# Mutations of a nanobody against a bacterial integrase

Target, a bacterial integrase (possibly a single domain): MKLNARQVETAKPKDKAYKLADGGGLYLLVNTNGSRYWRLKYRFAGKEKLLALGVYPDVSLAVAVNDG

Starting nanobody (each chain is numbered sequentially): QVQLVESGGGLVQAGGSLRLSCAASGSISSIPYTGWYRQAPGKERELVAAIIENGRTMYADSVKGRFTISRDNAKNTVYLQMNSLKPEDTAVYYCNFILRTRGDGPGPAGGYWGKGTPVTVSS

This is the structural model for those sequences.
């Protein structure tokens, strides 16, 4: 399920860090201090790899249109 | 081995447009990630736009609404359409591919990087 801009903007910190999945391995990590990071999880040669894409809002998703 | 060929940079006046291309050659089976980065003098390299294997795209806030990343999977080519250019967009632009090759082991950590394409936006 693709994330929309409001879900990302309004994500609040919790007692533990948590993830909001966008799909295809892309997710927003929400840390306990409220910082939010975009990361991509992908498989390569049978192993899981993680790419750090940047900090929200410096980096953000493209606006989804008709994402229903 | 994999080679990246970049093109499309140059000098342009503010308000103008450029289209960058980056083509990956070699025996490629899949491309999980492609990104465009830029580095201005005295600054750190920053992500400008990215596209992942499922087609989802991301943008730096400073270029959102002005730049569009796209790809042609048949040609293993990624594009960056840069519209409404500003002097602040002046930088060397680099493409980055994280990809898998047919019959080869894993590629380098962090993927393959282009040599860089200078873009100068004059006021």
């Amino acid at each position: 399920m693709k994330l929309n801009a409001r879900q990302v903007e309004t994500a609040k910190p919790k007692d533990k860090a948590y993830k909001l999945a966008d799909g295809g391995g892309l997710y927003l990590l929400v840390n306990t201090n409220g910082s939010r990071y975009w990361r991509l999880k992908y498989r390569f040669a049978g192993k899981e790899k993680l790419l750090a894409l940047g900090v929200y809002p410096d980096v953000s998703l493209a606006v989804a249109v008709n994402d229903g | 081995q994999v080679q990246l060929v970049e093109s499309g940079g140059g000098l342009v006046q503010a308000g103008g447009s450029l289209r960058l291309s980056c083509a990956a050659s070699g025996s490629i089976s899949s491309i999980p990630y492609t990104g465009w980065y830029r580095q201005a003098p005295g600054k750190e390299r920053e992500l400008v736009a990215a596209i992942i294997e499922n087609g989802r795209t991301m943008y730096a806030d400073s270029v959102k609404g002005r730049f569009t990343i796209s790809r042609d999977n048949a040609k293993n080519t990624v594009y960056l359409q840069m519209n409404s250019l500003k002097p602040e967009d002046t930088a060397v632009y680099y493409c980055n591919f994280i990809l898998r090759t047919r019959g080869d082991g894993p590629g380098p950590a962090g993927g393959y990087w282009g040599k860089g394409t200078p873009v100068t936006v004059s006021s």

Nothing here was measured: all structures and effects on binding are a model's predictions.

1. The starting nanobody, the first parent, receives R56T and P106L. In CDR2, R56 forms a salt bridge with target D22, hydrogen-bonds to the L3 backbone, and touches L61 and the like-charged K2. In CDR3, P106 rests on target F44. The pair is expected to hurt and is dropped. The mutant has no reliable placement on the target. Threonine cannot replace the salt bridge, but either mutation could be responsible.

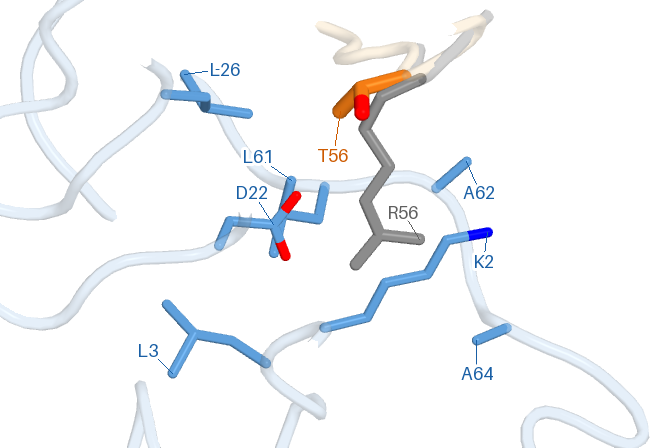
R56T overlaid on the parent's pose near target K2, L3 and D22, with the old side chain gray, the new one orange and target residues blue. The close-ups each come from a single predicted structure, whose polar contacts are dashed; a bond that most other predictions lack is treated as absent in the text.

2. R56H alters the same partner of target D22, while R100W replaces a CDR3 arginine that hydrogen-bonds to the target's R43 backbone and touches F44. This mutant is computed to be unfavorable, and the parent stays. Its binding mode is uncertain, perhaps because two long hydrogen-bond donors go at once.

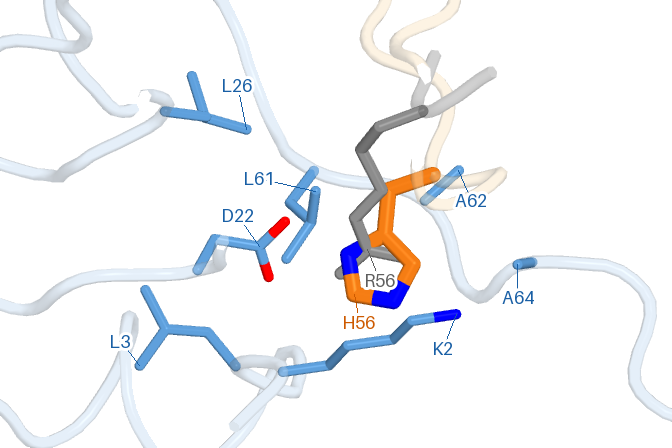
R56H near target K2, D22 and L61.

3. I52Y and T57W both lie in CDR2, where I52 sits against target L26 and L40, and T57 pairs backbone to backbone with target A62. The combination is predicted to be damaging and is discarded. No dependable complex emerges; the aromatic rings may be too bulky for these sites.

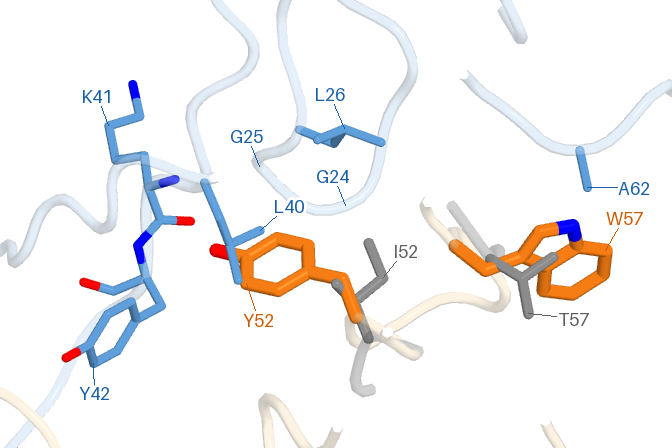
I52Y and T57W overlaid on the parent's pose near target L26, L40 and A62.

4. I52Y now accompanies Y59S, also in CDR2. Y59 pairs with the backbone of target S60 and leans on A62. These mutations are expected to hurt, leaving the parent unchanged. The pose is again unresolved. Both mutants carrying Y52 fare poorly, suggesting that tyrosine fits the target's leucines badly, though it is never tested alone.

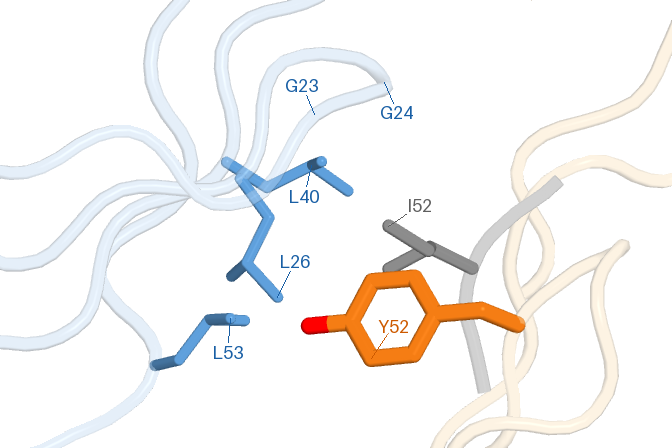
I52Y near target L26 and L40.

5. M58L changes a CDR2 residue nestled among target L26, W38, V59, S60 and L61. It is computed to be favorable and becomes the parent. Leucine keeps those neighbors and also reaches target L53. Its branched, less flexible side chain probably fills this hydrophobic hollow better.

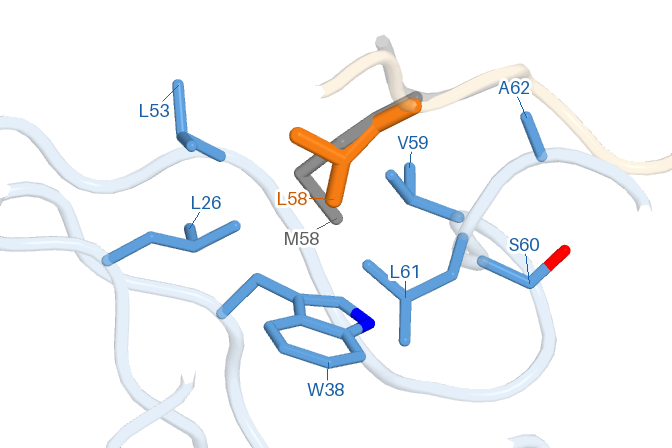
M58L among target L26, W38, L53 and V59.

6. Y33W enlarges a CDR1 residue lying against target L40, L51 and L53, and L58E replaces the leucine in the hollow beside target W38. The mutant is predicted to be severely damaging and is rejected. It cannot be placed with confidence. Burying a carboxylate among nonpolar groups is a likely cost, and tryptophan may add crowding.

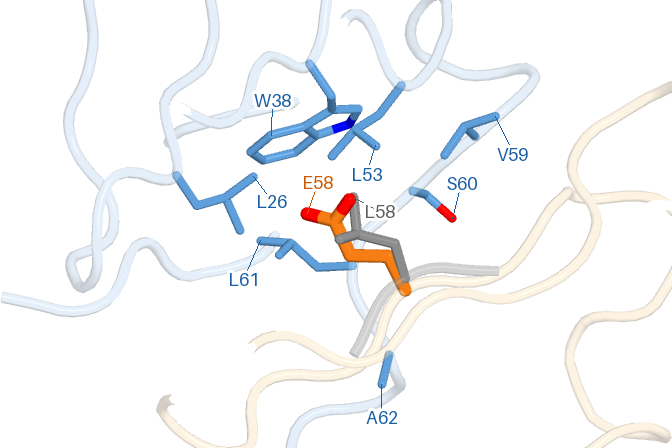
L58E overlaid on the parent's pose among target L26, W38 and V59.

7. R56S removes the arginine that bridges to target D22 beside K2, and Y59D replaces the tyrosine next to target S60 and A62. The pair is predicted to be advantageous and is carried forward. S56 hydrogen-bonds to D22, and binder N54 gains hydrogen bonds to D22 and K2. D59 keeps tyrosine's backbone pairing and its contact with A62. The salt bridge is evidently dispensable here. Serine may relieve repulsion from K2 while supplying a polar partner for D22, but its share of the gain is unknown.

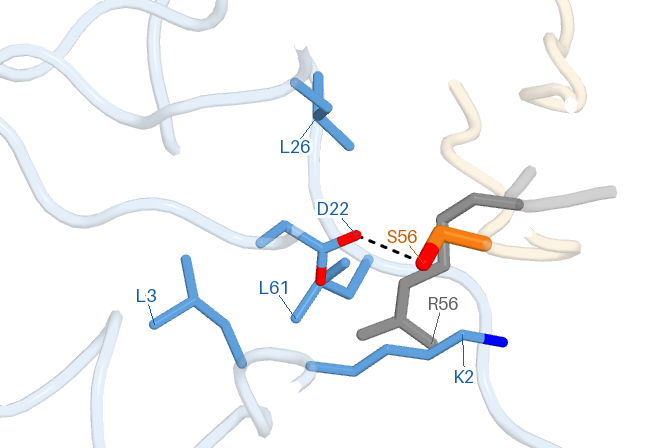
R56S near target K2 and D22.

8. T57A trims the residue paired with the backbone of target A62, and G111D changes a CDR3 glycine with no persistent target contact. Together they are expected to help, giving a new parent. A57 keeps the pairing and now nestles against A62, while D111 only grazes target F44. Framework I69 and R71 gain backbone hydrogen bonds to target V65, which S70 also touches. Binder I52 loses target L40, and N54 loses its bonds to D22 and G23. The smaller alanine may let the target chain settle along the framework.

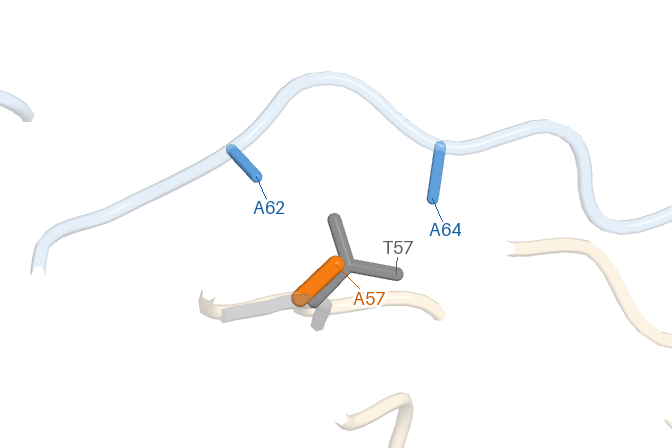
T57A beside target A62 and A64.

9. A57T and D59Y restore the starting residues at positions that pair with target A62 and S60, respectively, and both touch A62. This is computed to be strongly unfavorable, so A57 and D59 remain. The local backbone bonds survive, and I52 and N54 recover their lost contacts, but residue 57 loses its snug fit against A62 and the framework releases target V65. Those framework contacts have come and gone with A57, supporting a role for its small size, although Y59 may contribute to the loss.

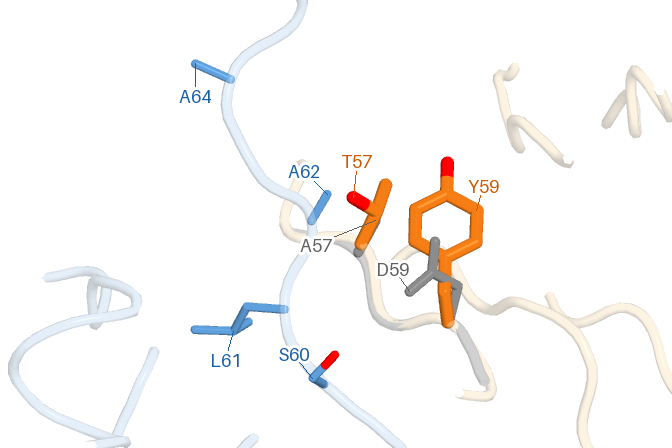
D59Y and A57T near target S60, A62 and A64.

10. N54Q and S56Y alter CDR2, where N54 touches and hydrogen-bonds to target K2, and S56 bonds to target D22. The mutant is expected to hurt and is set aside. Q54 exchanges K2 for target G24. Y56 spreads across target K2, L3, D22 and L26, bonding to D22 and the L3 backbone. This broader contact may not repay the loss of asparagine's hold on K2.

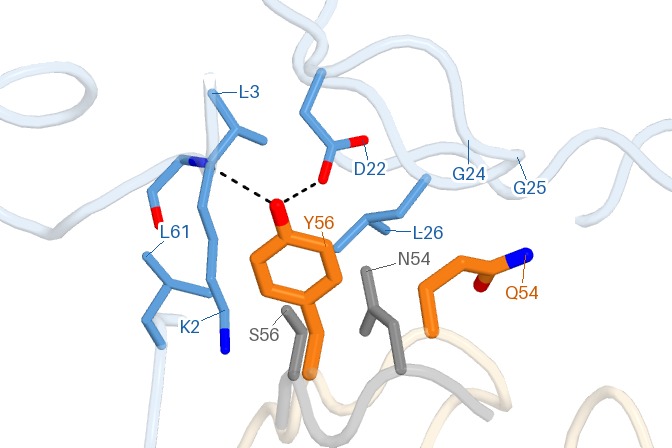
S56Y and N54Q near target K2, D22 and G24.

11. D59W replaces the aspartate beside target S60 and A62, and G110M a CDR3 glycine that skims target F44. The pair is computed to be unfavorable and is not kept. W59 adds a hydrogen bond to S60, and M110 rests on F44. However, framework K64 loses its bonds to target S60 and L61, and R71 its bond to V65. Aspartate may help position the nearby K64 in a way tryptophan cannot.

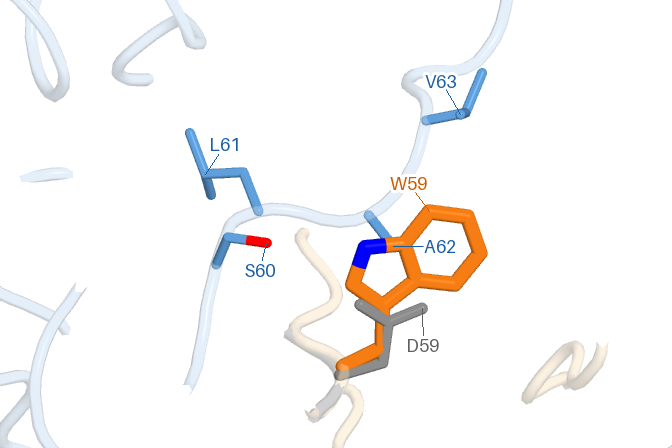
D59W near target S60, L61 and A62.

12. L58M returns methionine to the hollow, where leucine now touches target W38, L53, V59, S60 and L61. I98V shortens a CDR3 residue against target Y42. The mutant is predicted to be highly damaging, and the parent stands. M58 gains target L26 but loses S60 and L61, while V98 still meets Y42. Poorer filling at either site is plausible, consistent with the earlier preference for leucine.

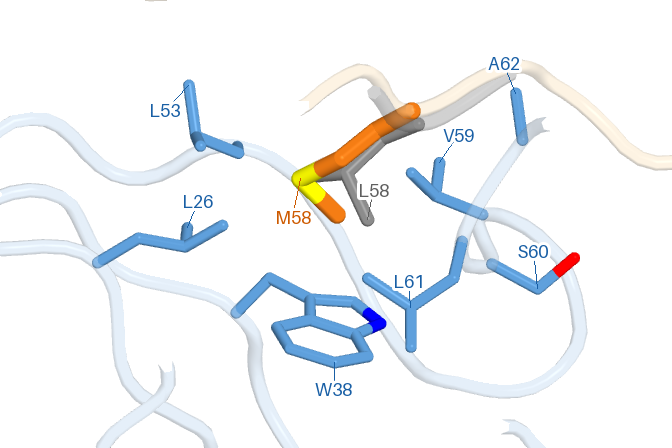
L58M among target L26, W38, S60 and L61.

13. G55E puts a side chain on a CDR2 glycine that brushes target K2, A64 and N66. It is expected to hurt, so glycine is retained. Glutamate forms no salt bridge with K2, and binder N54 loses its close fit against that lysine. The turn may need glycine's backbone freedom.

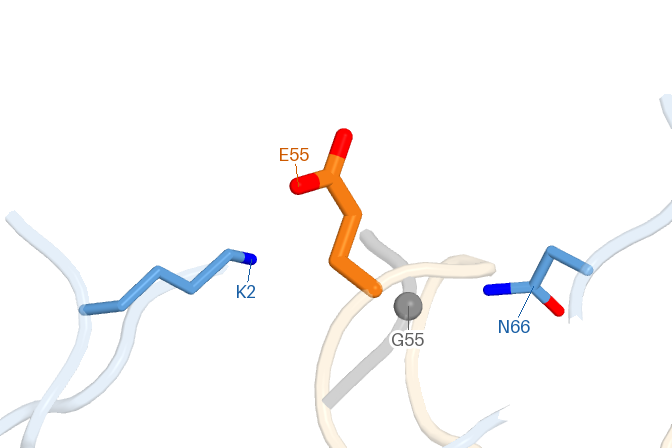
G55E near target K2 and N66.

14. I52T changes the isoleucine against target L26, while L58M again replaces the leucine beside target W38. The combination is computed to be unfavorable and is dropped. T52 still touches L26, and M58 keeps leucine's neighbors and adds L26, but binder N54 eases away from target K2 and R71 loses its bond to V65. Threonine's polarity and methionine's flexibility may each loosen the fit.

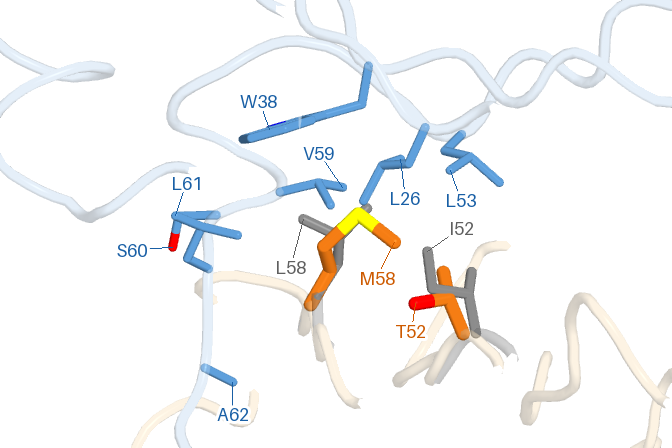
L58M and I52T near target L26, W38 and L53.

15. G107A and G110P replace CDR3 glycines: G107 has no lasting target contact, and G110 lies at the fringe of target F44. The mutant is predicted to be advantageous and becomes the parent. P110 lies against target Y42 and F44, while A107 only brushes F44. Binder I52 gains target G24 and L40, and I98 gains L51. Proline suits aromatic faces, and both mutations could stiffen the loop, so the credit cannot be divided.

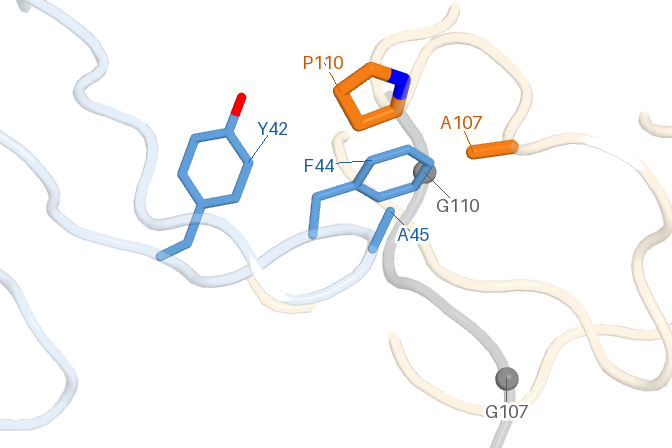
G110P and G107A near target Y42 and F44.

16. Y33M replaces the tyrosine against target L40, L51 and L53, and L58M the leucine in the W38 hollow. These mutations are expected to hurt greatly and are discarded. No trustworthy pose is found. Other mutants with M58 keep a defined pose, which points toward the loss of tyrosine's flat ring, though that change is not isolated.

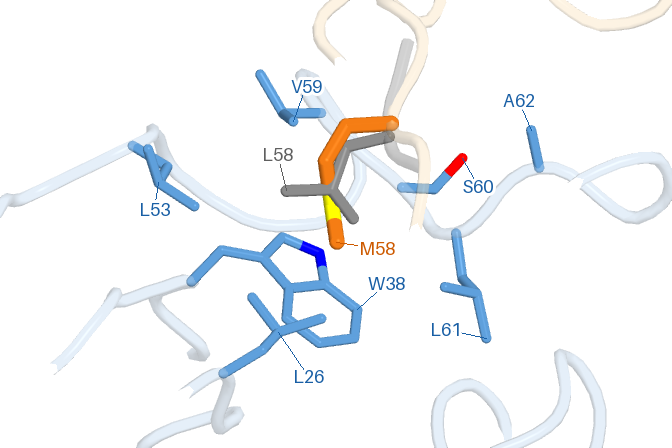
L58M among target W38, L53 and V59.

Mutant 15 is the best design overall. It carries R56S, T57A, M58L, Y59D, G107A, G110P and G111D, has a confidently modelled interface, and is predicted to bind far better than the start.

Final nanobody: QVQLVESGGGLVQAGGSLRLSCAASGSISSIPYTGWYRQAPGKERELVAAIIENGSALDADSVKGRFTISRDNAKNTVYLQMNSLKPEDTAVYYCNFILRTRGDGPAPAPDYWGKGTPVTVSS

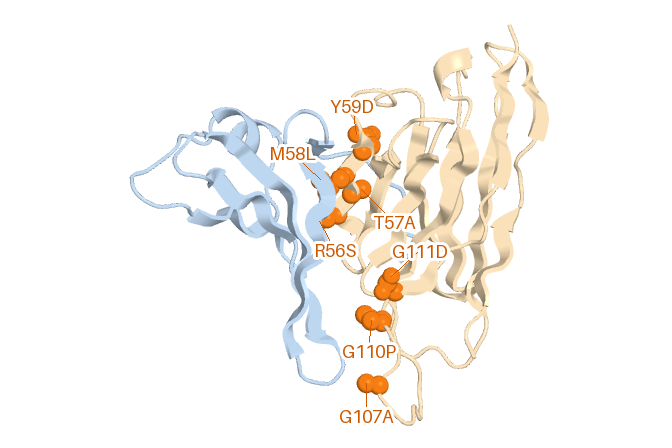
The final complex, with the target pale blue, the binder pale orange and side chains that differ from the start as orange spheres.

The predictions favor a binder that pairs its backbone with the target's D58–D67 stretch, using positions 57 and 59 and framework 61, 69 and 71. Small alanine suits 57, and aspartate is favored over aromatic residues at 59. Beside this pairing, the target's hydrophobic face prefers leucine at 58, the only gain traced to a single mutation, along with isoleucine at 52 and tyrosine at 33. Target K2 and D22 are best met by compact polar N54 and S56, with glycine between them. Target Y42 and F44 suit nonpolar partners, I98 and P110 in CDR3.

The predictions argue against charge or methionine at 58, bulk at 52 or 57, glutamate at 55, and replacing Y33, although most of this evidence comes from paired mutations. Extra contact from a larger side chain is not expected to help when it costs neighboring hydrogen bonds.